Editing an antibody against an FHA domain-containing protein

The starting design was an antibody Fv, a pair of heavy and light variable domains, modelled against an FHA domain-containing protein from Salipaludibacillus. All structures here were computed, and every outcome is a prediction from a modelled interface rather than a measurement.

Target: MGLDMYLIKKDLVEPDQISNEHVVLYWRKANQIHHWFVTNIQEGVDECGMFEVTFQDLTKLYHCCRSVLRQNERAPYLLPTKEGFFFGSTEYDQYFFYEIKRTKVELRNLLATFDFNKEKLYYTSWW

Starting design: VH: QVQLVQSGAEVKKPGASVKVSCKASGYTSTVASMHWVRQAPGQGLEWMGEIRDIFDKINYNEKFNTRVTMTRDTSTSTVYMELSSLRSEDTAVYYCVLLIHTVNKGIVVYWGQGTTVTVSS VL: DIQLTQSPSFLSASVGDRVTITCSASTSVKSVEWYQQKPGKAPKLLIYTTSRLQSGVPSRFSGSGSGTEFTLTISSLQPEDFATYYCHQRSDLPHTFGQGTKLEIK

Predicted starting complex, target first:
Amino acid sequence: MGLDMYLIKKDLVEPDQISNEHVVLYWRKANQIHHWFVTNIQEGVDECGMFEVTFQDLTKLYHCCRSVLRQNERAPYLLPTKEGFFFGSTEYDQYFFYEIKRTKVELRNLLATFDFNKEKLYYTSWW
Amino acid sequence: QVQLVQSGAEVKKPGASVKVSCKASGYTSTVASMHWVRQAPGQGLEWMGEIRDIFDKINYNEKFNTRVTMTRDTSTSTVYMELSSLRSEDTAVYYCVLLIHTVNKGIVVYWGQGTTVTVSS
Amino acid sequence: DIQLTQSPSFLSASVGDRVTITCSASTSVKSVEWYQQKPGKAPKLLIYTTSRLQSGVPSRFSGSGSGTEFTLTISSLQPEDFATYYCHQRSDLPHTFGQGTKLEIK
């Protein structure tokens, strides 16, 4: 039960059935990250669709995470929390910042290693 | 287009088990889950559970108290629902229901043709 | 479990009528789906996420609502609209359906 969030990779040449090996990144109830995708990628649509995410998009999120970690008081402005059914806590507490730190680290690795010329990334959620 | 083809009708005695299959085809490059919904004669719809493509995450309706088991065979694109310890009140049409996460939208839902399971002594 | 109660359970109406069916949830839900079912057939999705029209569904169908109260409206009934209608929630497990609204010709 609750918000599950995924970055899913897909081959540019031939569409495949999606399986576990296609999962690049996973979040659980990280509502501030989900809100960022809904607002910046999904044009406000929060209906469990699949939306392409580019290198530039992830770079923006990475820098938002970095900025919030450097100045925690900017969290409500850069990565505001979002209420939802089983989306998790909306408090700007130690768990909020832990998730942002994890996201920053994962995104840095992804941006350094993922070949955007061979594959595409999609954000999707389950709630 | 998307097709969901279910196995044929079954007649069972109380205490037996039934295993219904659902073969899905015609969709690609999407994240999906297969749900099972039943409808007793003259009654409404009852959700039995789901199995997701990603990590085969399964959620059962607790009402069935472990009598339901869902499995997936990825090599044949087939999902199975097995209901054990059958009772007369399990007489129903059983539907597989495919929920697909669409690109740049939300969800799309497809229903199988239904499988009639009759439990009679 | 989240209980969905539809009102009315039974409705008699004429071609051309405007019809409204209500779905009330026992606790707040994010959204509902609306399904149409004709005798001997599987249900068909009409509306997803409260107000989004499924591809191929006529524009005379519309949905609205939030929180605990949701409605399906048919602006001008057609002969093919006589069916049973169900609301559905997927905000919490188990998924639940309303008891149905049977729409019959007057």
């Amino acid at each position: 039960m609750g918000l599950d969030m995924y970055l899913i990779k897909k081959d540019l040449v031939e569409p495949d059935q999606i399986s576990n090996e296609h999962v690049v990144l996973y979040w659980r109830k990280a509502n501030q990250i989900h809100h960022w995708f809904v607002t910046n990628i999904q044009e406000g649509v929060d209906e469990c669709g699949m939306f392409e995410v580019t290198f530039q998009d992830l770079t923006k999120l990475y820098h938002c995470c970095r900025s919030v970690l450097r100045q925690n008081e900017r969290a409500p402005y850069l990565l505001p929390t979002k209420e939802g059914f089983f989306f998790g806590s909306t408090e700007y507490d130690q768990y909020f910042f832990y998730e942002i730190k994890r996201t920053k680290v994962e995104l840095r690795n992804l941006l350094a290693t993922f070949d955007f010329n061979k594959e595409k990334l999609y954000y999707t959620s389950w709630w | 287009q998307v097709q969901l083809v279910q196995s044929g009708a079954e007649v069972k005695k109380p205490g037996a088990s039934v295993k219904v299959s659902c073969k899905a085809s015609g969709y690609t490059s999407t994240v999906a889950s297969m749900h099972w919904v039943r409808q007793a004669p003259g009654q409404g719809l009852e959700w039995m559970g789901e199995i997701r493509d990603i990590f085969d995450k399964i959620n059962y309706n607790e009402k069935f108290n472990t009598r339901v088991t869902m499995t997936r065979d990825t090599s044949t694109s087939t999902v199975y629902m097995e209901l054990s310890s059958l009772r007369s009140e399990d007489t129903a049409v059983y539907y597989c229901v495919l929920l697909i996460h669409t690109v740049n939208k939300g969800i799309v839902v497809y229903w199988g043709q239904g499988t009639t399971v009759t439990v009679s002594s | 479990d989240i209980q969905l109660t539809q009102s009315p359970s039974f409705l008699s109406a004429s071609v051309g009528d405007r019809v409204t069916i209500t779905c009330s949830a026992s606790t707040s839900v994010k959204s509902v789906e609306w399904y149409q079912q004709k005798p001997g057939k599987a249900p068909k999705l009409l509306i997803y996420t409260t107000s989004r029209l499924q591809s191929g569904v006529p524009s005379r169908f519309s949905g609205s609502g939030s929180g605990t109260e949701f409605t399906l409206t048919i602006s001008s009934l057609q002969p093919e609209d006589f069916a049973t209608y169900y609301c559905h929630q997927r905000s919490d497990l188990p998924h639940t359906f309303g008891q149905g609204t049977k729409l019959e010709i007057k």

Heavy-chain residues are prefixed H: and light-chain residues L:, while target residues have no prefix. Numbering runs sequentially along each chain rather than following an antibody scheme.

The heavy chain gathered around the target's W126. In CDR-H1, H:V31 lay against I18, M50 and W126. In CDR-H2, H:I54 and H:F55 covered Y6 and V23, while H:R52 and H:K57 formed salt bridges with D4. CDR-H3 paired backbone to backbone with M50. The light chain met the loops carrying D46, E47, F85 and F86. This design began as the current lead.

In the first round, following H:S33A, the complex was predicted to be about equally stable. Serine in CDR-H1 had rested against W126, and alanine did the same, suggesting that the hydroxyl added little. The edit was not kept.

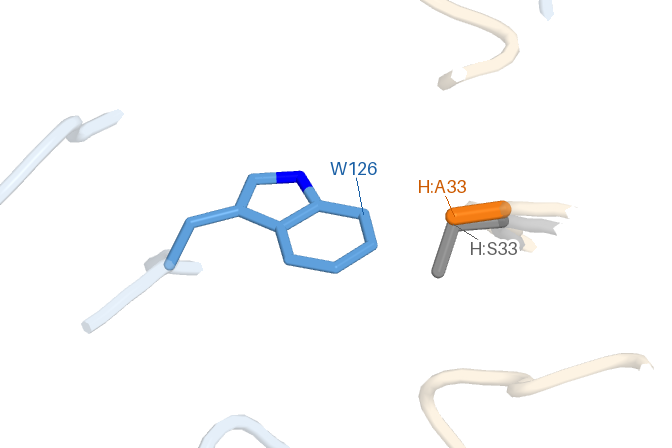
H:S33A beside W126, with the old side chain in gray, the new one in orange and target residues in blue. Here and below, any dashes link polar atoms that lie close in one sampled model; the text follows the consensus of the predictions, so the two can differ.

Round two paired H:T30I with L:R90E, and the variant was predicted to bind far less tightly than the current lead. H:T30 in CDR-H1 had only grazed I18 and M50, and L:R90 in CDR-L3 had grazed C48 and W127. The variant could not be placed confidently on the target. Such light contacts did not explain the loss, and neither edit was tested alone. Both were dropped.

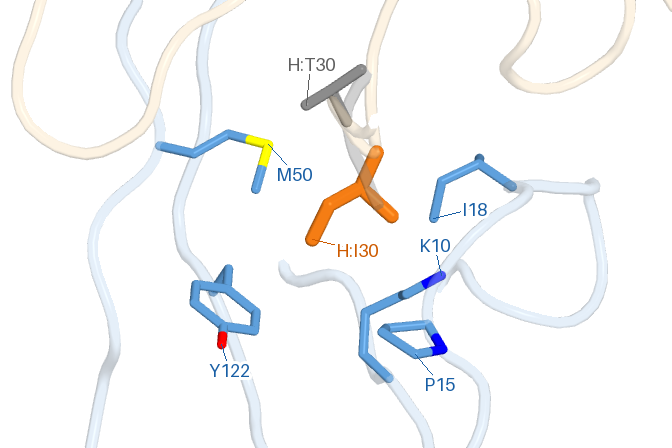
H:T30I with K10, P15, I18, M50 and Y122.

Round three brought H:Y27M and H:G106I, and the predicted affinity was lowered. H:Y27 in CDR-H1 had lain against Q17 and hydrogen-bonded to it through its backbone, while H:G106 in CDR-H3 had skimmed E47, C48 and G49. No reliable pose emerged. Losing the ring or restricting a flexible glycine position could each have been responsible, and the current lead stayed.

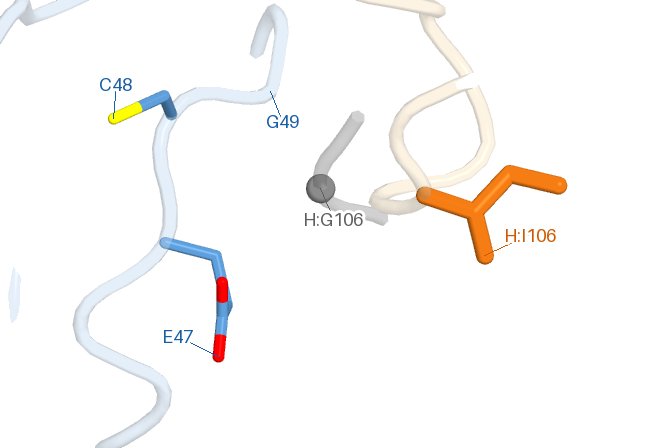
H:G106I with E47, C48 and G49.

Edited by L:S28K in round four, the binder was expected to bind about as strongly as before. Both serine and lysine at this CDR-L1 position touched F85. The added charge found no acidic partner, and the edit was not adopted.

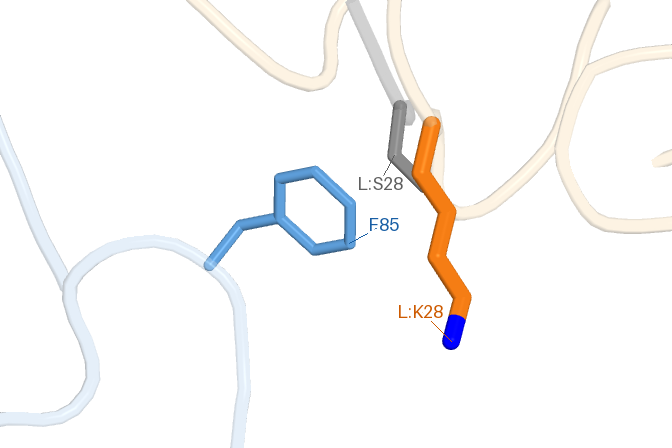
L:S28K beside F85.

With H:I54T engineered in for round five, the binder was predicted to be a far looser partner. Isoleucine had packed against Y6 and V23, and the threonine variant had no dependable pose. Threonine keeps the branched shape but is smaller and polar, so this patch probably needed the hydrophobic bulk. Isoleucine stayed.

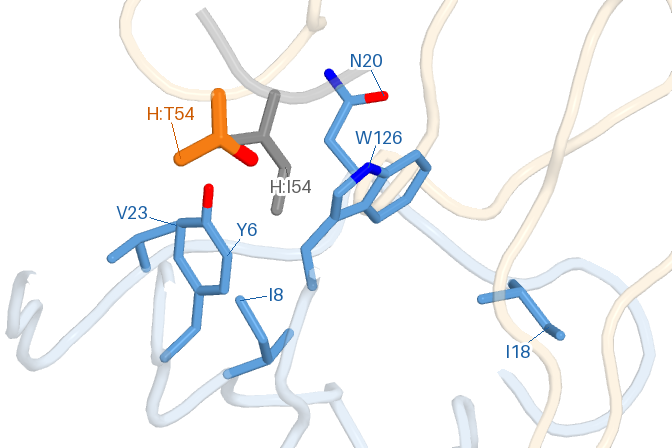
H:I54T with Y6, I8, I18, N20, V23 and W126.

In round six, H:F55G was expected to raise affinity for the target. Phenylalanine had lain against Y6, N20 and V23. Glycine gave up that packing but kept the backbone hydrogen bond to N20. Elsewhere, H:D56 gained a hydrogen bond to N20, H:H101 gained one to W126, and H:V31 reached I8. Removing the ring, or adding glycine's backbone freedom, may have let the loops settle better: a side chain can make contacts and still be a net cost. This variant became the current lead.

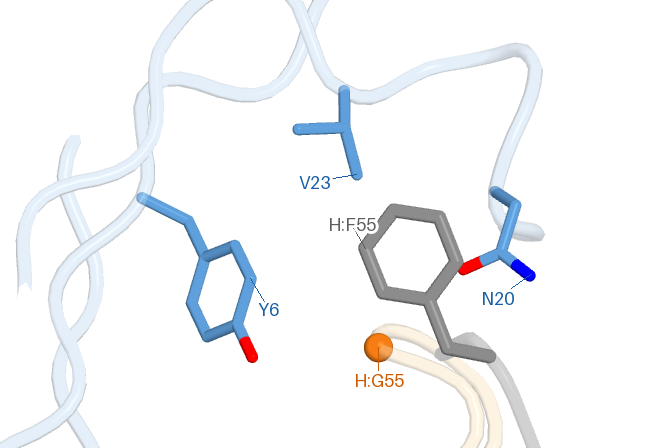
H:F55G with Y6, N20 and V23.

Following H:S33G in round seven, the modelled complex was about as stable as the current lead's. Serine now only brushed W126, and glycine made no steady contact. The salt bridge from H:K57 to D4 also disappeared, which suggested that it was dispensable. The edit was set aside.

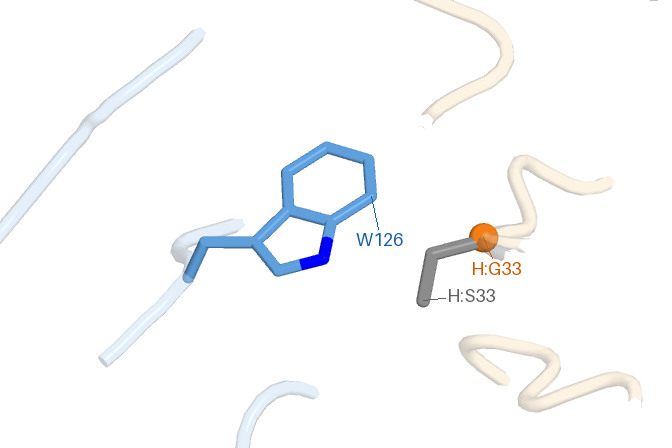
H:S33G beside W126.

Round eight combined H:D53N and H:I107T, giving a variant predicted to bind more tightly. Aspartate in CDR-H2 had been on the fringe of I18, S19 and N20. Asparagine, which can donate hydrogen bonds, made one to the backbone of I18. In CDR-H3, isoleucine had scarcely met E47 and C48, whereas threonine packed against C48 and made a backbone-to-backbone hydrogen bond with E47.

Meanwhile, H:V31 picked up M50 and T124, both it and H:I54 lost their packing on I18, and H:H101 lost its hydrogen bond to W126. The new bonds to the target's backbone plausibly outweighed those losses, though the credit could not be divided between the edits. Both joined H:F55G in the current lead.

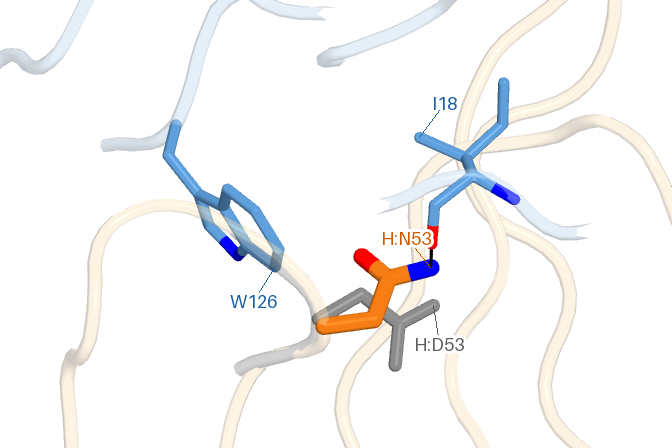
H:D53N with I18 and W126.

Round nine revisited H:S33A on this new background, and the predicted affinity was neither appreciably raised nor lowered. Alanine again matched serine's contact with W126. Small residues seemed interchangeable here, and serine remained.

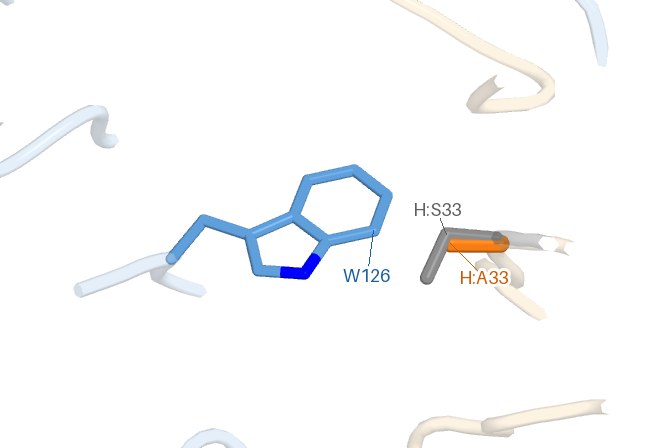
H:S33A beside W126.

With H:S33R and H:V103P in round ten, the binder was expected to bind less strongly. Arginine kept the contact with W126, formed a salt bridge with D4 and hydrogen-bonded to the backbones of G2 and W126. In CDR-H3, valine had only brushed M50 and Y122, while proline packed against L12, I18, M50 and T124. However, the pose shifted. H:S29 lost its hydrogen bonds to K10 and D16, and H:V31 left I8 for Y6 and I18. The new contacts apparently failed to repay the disruption, and neither edit was kept.

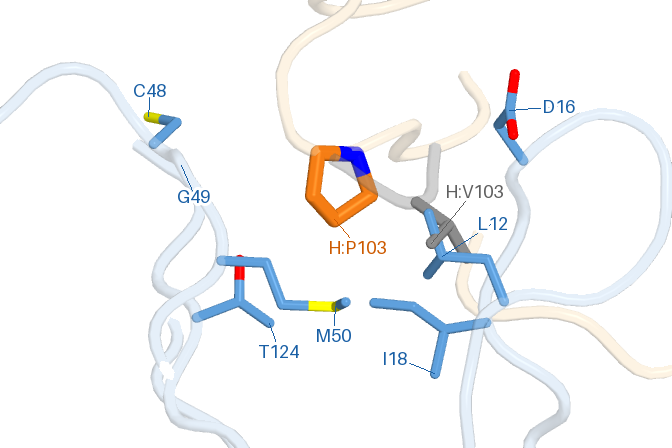
H:V103P with L12, D16, I18, C48, G49, M50 and T124, the old binder laid onto the new pose.

Round eleven introduced H:N104Y and L:R52A, which made the binder a far looser partner in the model. H:N104 in CDR-H3 had paired its backbone with that of M50, and L:R52 in CDR-L2 had formed a salt bridge with E47. Neither replacement held a steady contact. H:H101 also came away from M50, H:I54 from W126 and H:V31 from I8, despite gains at Q17 and I18. Either edit could have driven the loss, and both were discarded.

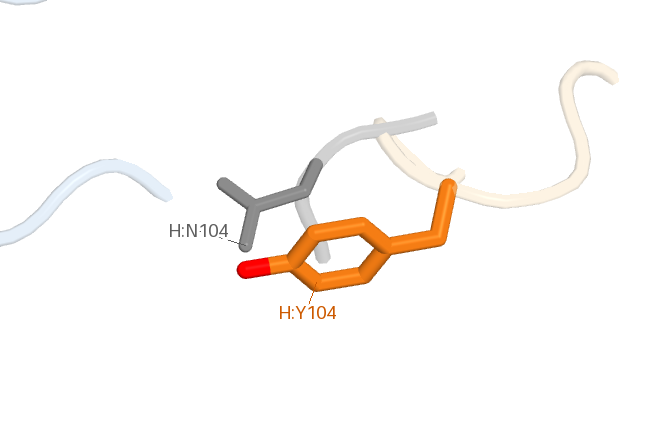
H:N104Y, with the old binder laid onto the new pose and no target residue close enough to draw.

In round twelve, L:R90N with L:S91P was expected to lower affinity. Both CDR-L3 residues had been marginal, arginine near M1 and W127, and serine near M1, F85 and F86. Asparagine still grazed W127, proline packed against F85, and H:K105 gained a backbone hydrogen bond with G49. These contacts did not account for the decline, though a change in loop shape might have. The current lead stood.

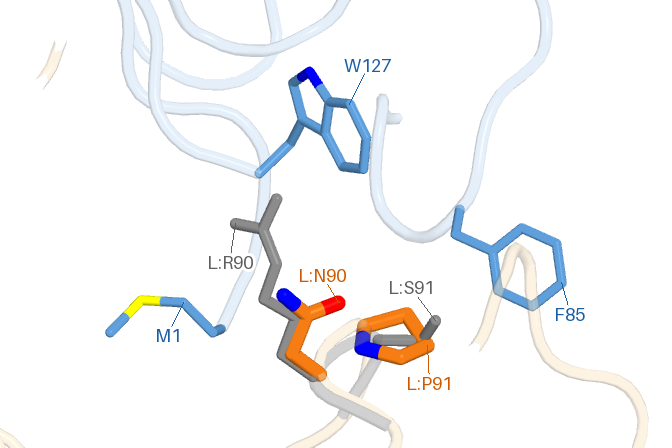
L:S91P and L:R90N with M1, F85 and W127.

Following H:R52Y and H:N53I in round thirteen, the complex was predicted to be far less stable. Arginine had both paired with D4 and lain against W126, and asparagine had bonded to the backbone of I18. The variant's pose was uncertain. Tyrosine lacks the positive charge and isoleucine's side chain cannot hydrogen-bond, so either could have weakened the hold of CDR-H2. Neither was carried forward.

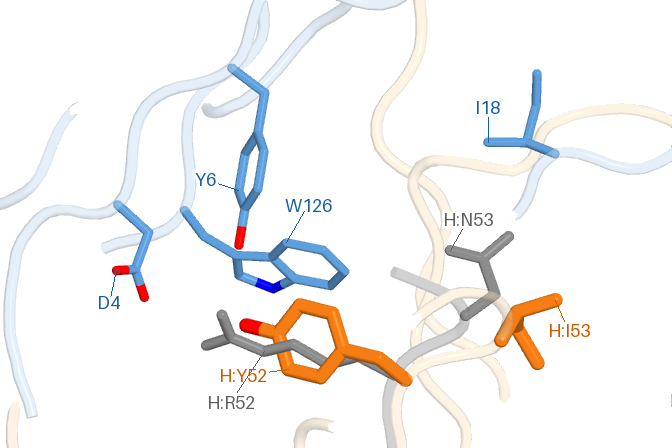
H:R52Y and H:N53I with D4, Y6, I18 and W126, the variant laid onto the earlier design's pose.

The round-fourteen variant, H:T30I with H:I54L, was predicted to bind less tightly than the current lead. At H:30, isoleucine only grazed I18, much as threonine had grazed I18 and M50. At H:54, leucine retained Y6, S19 and W126 but exchanged V23 for I8 and I18. H:V31 lost I8 and H:T107 lost C48, although H:H101 regained its hydrogen bond to W126. Shape may have mattered at H:54 as well as hydrophobicity, but H:T30I could also have been the cause. Both edits were dropped.

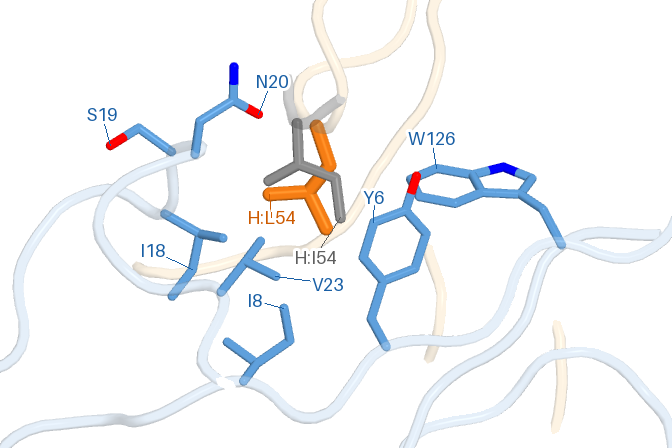
H:I54L with Y6, I8, I18, S19, N20, V23 and W126.

Round fifteen tested H:N104L alone, and the predicted affinity was sharply lowered. The backbone pairing with M50 vanished, and leucine met D16 instead in a shifted pose. H:S29 abandoned K10 and D16 for Q17, and H:V31 left I8. Since tyrosine had also lost the M50 pairing, asparagine's small polar side chain may have helped hold the backbone in position. Asparagine was retained.

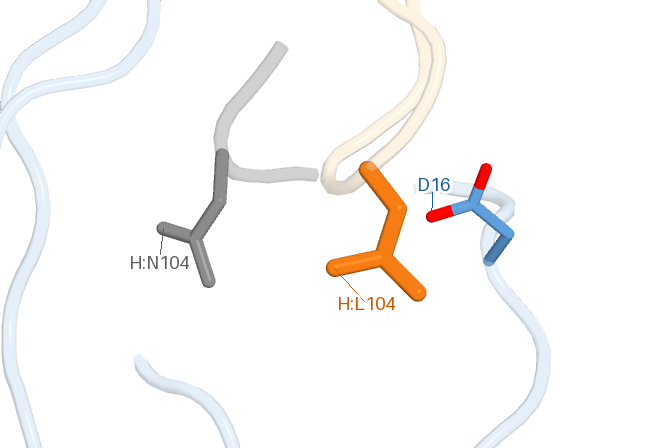
H:N104L beside D16, with the old binder laid onto the new pose.

Edited by L:R52K in round sixteen, the binder was expected to bind about as strongly as the current lead. Lysine preserved the salt bridge with E47 and also packed against it, so either positive side chain appeared to serve. The edit was not kept.

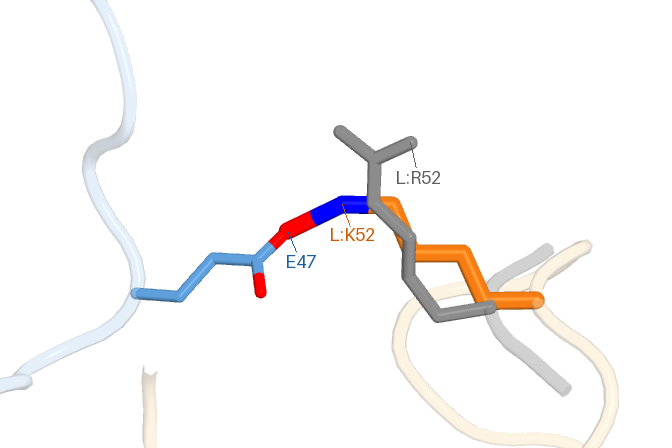
L:R52K beside E47.

The best design overall came from round eight and carried H:F55G, H:D53N and H:I107T. It was predicted to bind far better than the starting design, with a confidently modelled interface.

Final design: VH: QVQLVQSGAEVKKPGASVKVSCKASGYTSTVASMHWVRQAPGQGLEWMGEIRNIGDKINYNEKFNTRVTMTRDTSTSTVYMELSSLRSEDTAVYYCVLLIHTVNKGTVVYWGQGTTVTVSS VL: DIQLTQSPSFLSASVGDRVTITCSASTSVKSVEWYQQKPGKAPKLLIYTTSRLQSGVPSRFSGSGSGTEFTLTISSLQPEDFATYYCHQRSDLPHTFGQGTKLEIK

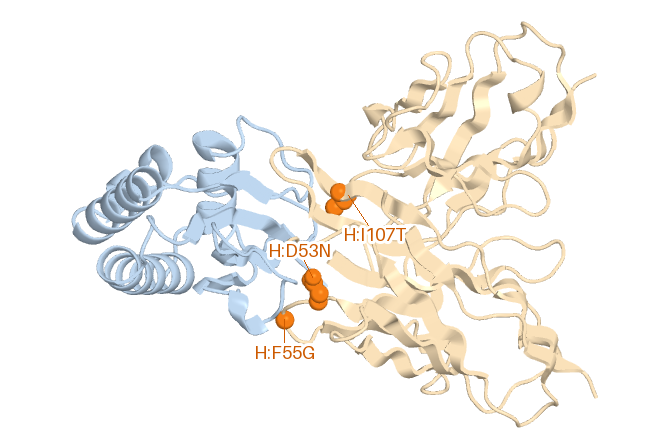
The whole final complex, with the target in pale blue, the binder in pale orange and the side chains that differ from the start as orange spheres.

For this target, the predictions favor a hydrophobic center surrounded by hydrogen bonds, many involving backbone. The center wants isoleucine at H:54 against Y6, V23 and W126, accompanied by H:V31 and H:H101 on M50 and W126. Around it, the models favor asparagine at H:104, keeping CDR-H3 paired with M50, and glycine at H:55 near N20. Asparagine at H:53 and threonine at H:107, supported only as a pair, reach the backbones of I18 and E47. Arginine at H:52 facing D4, a positive residue at L:52 facing E47, and the hydrogen bonds from H:S29 to K10 and D16 also look worth preserving, though their contributions were not isolated. H:33 accepts serine, alanine or glycine, and L:28 accepts serine or lysine.

The predictions argue against a smaller polar residue at H:54, a bulky hydrophobic one at H:104 and phenylalanine at H:55. They also counsel caution with lightly touching positions such as H:30 and L:90, which were edited only in pairs predicted to weaken binding, and with any new contact gained by moving the binder out of its pose.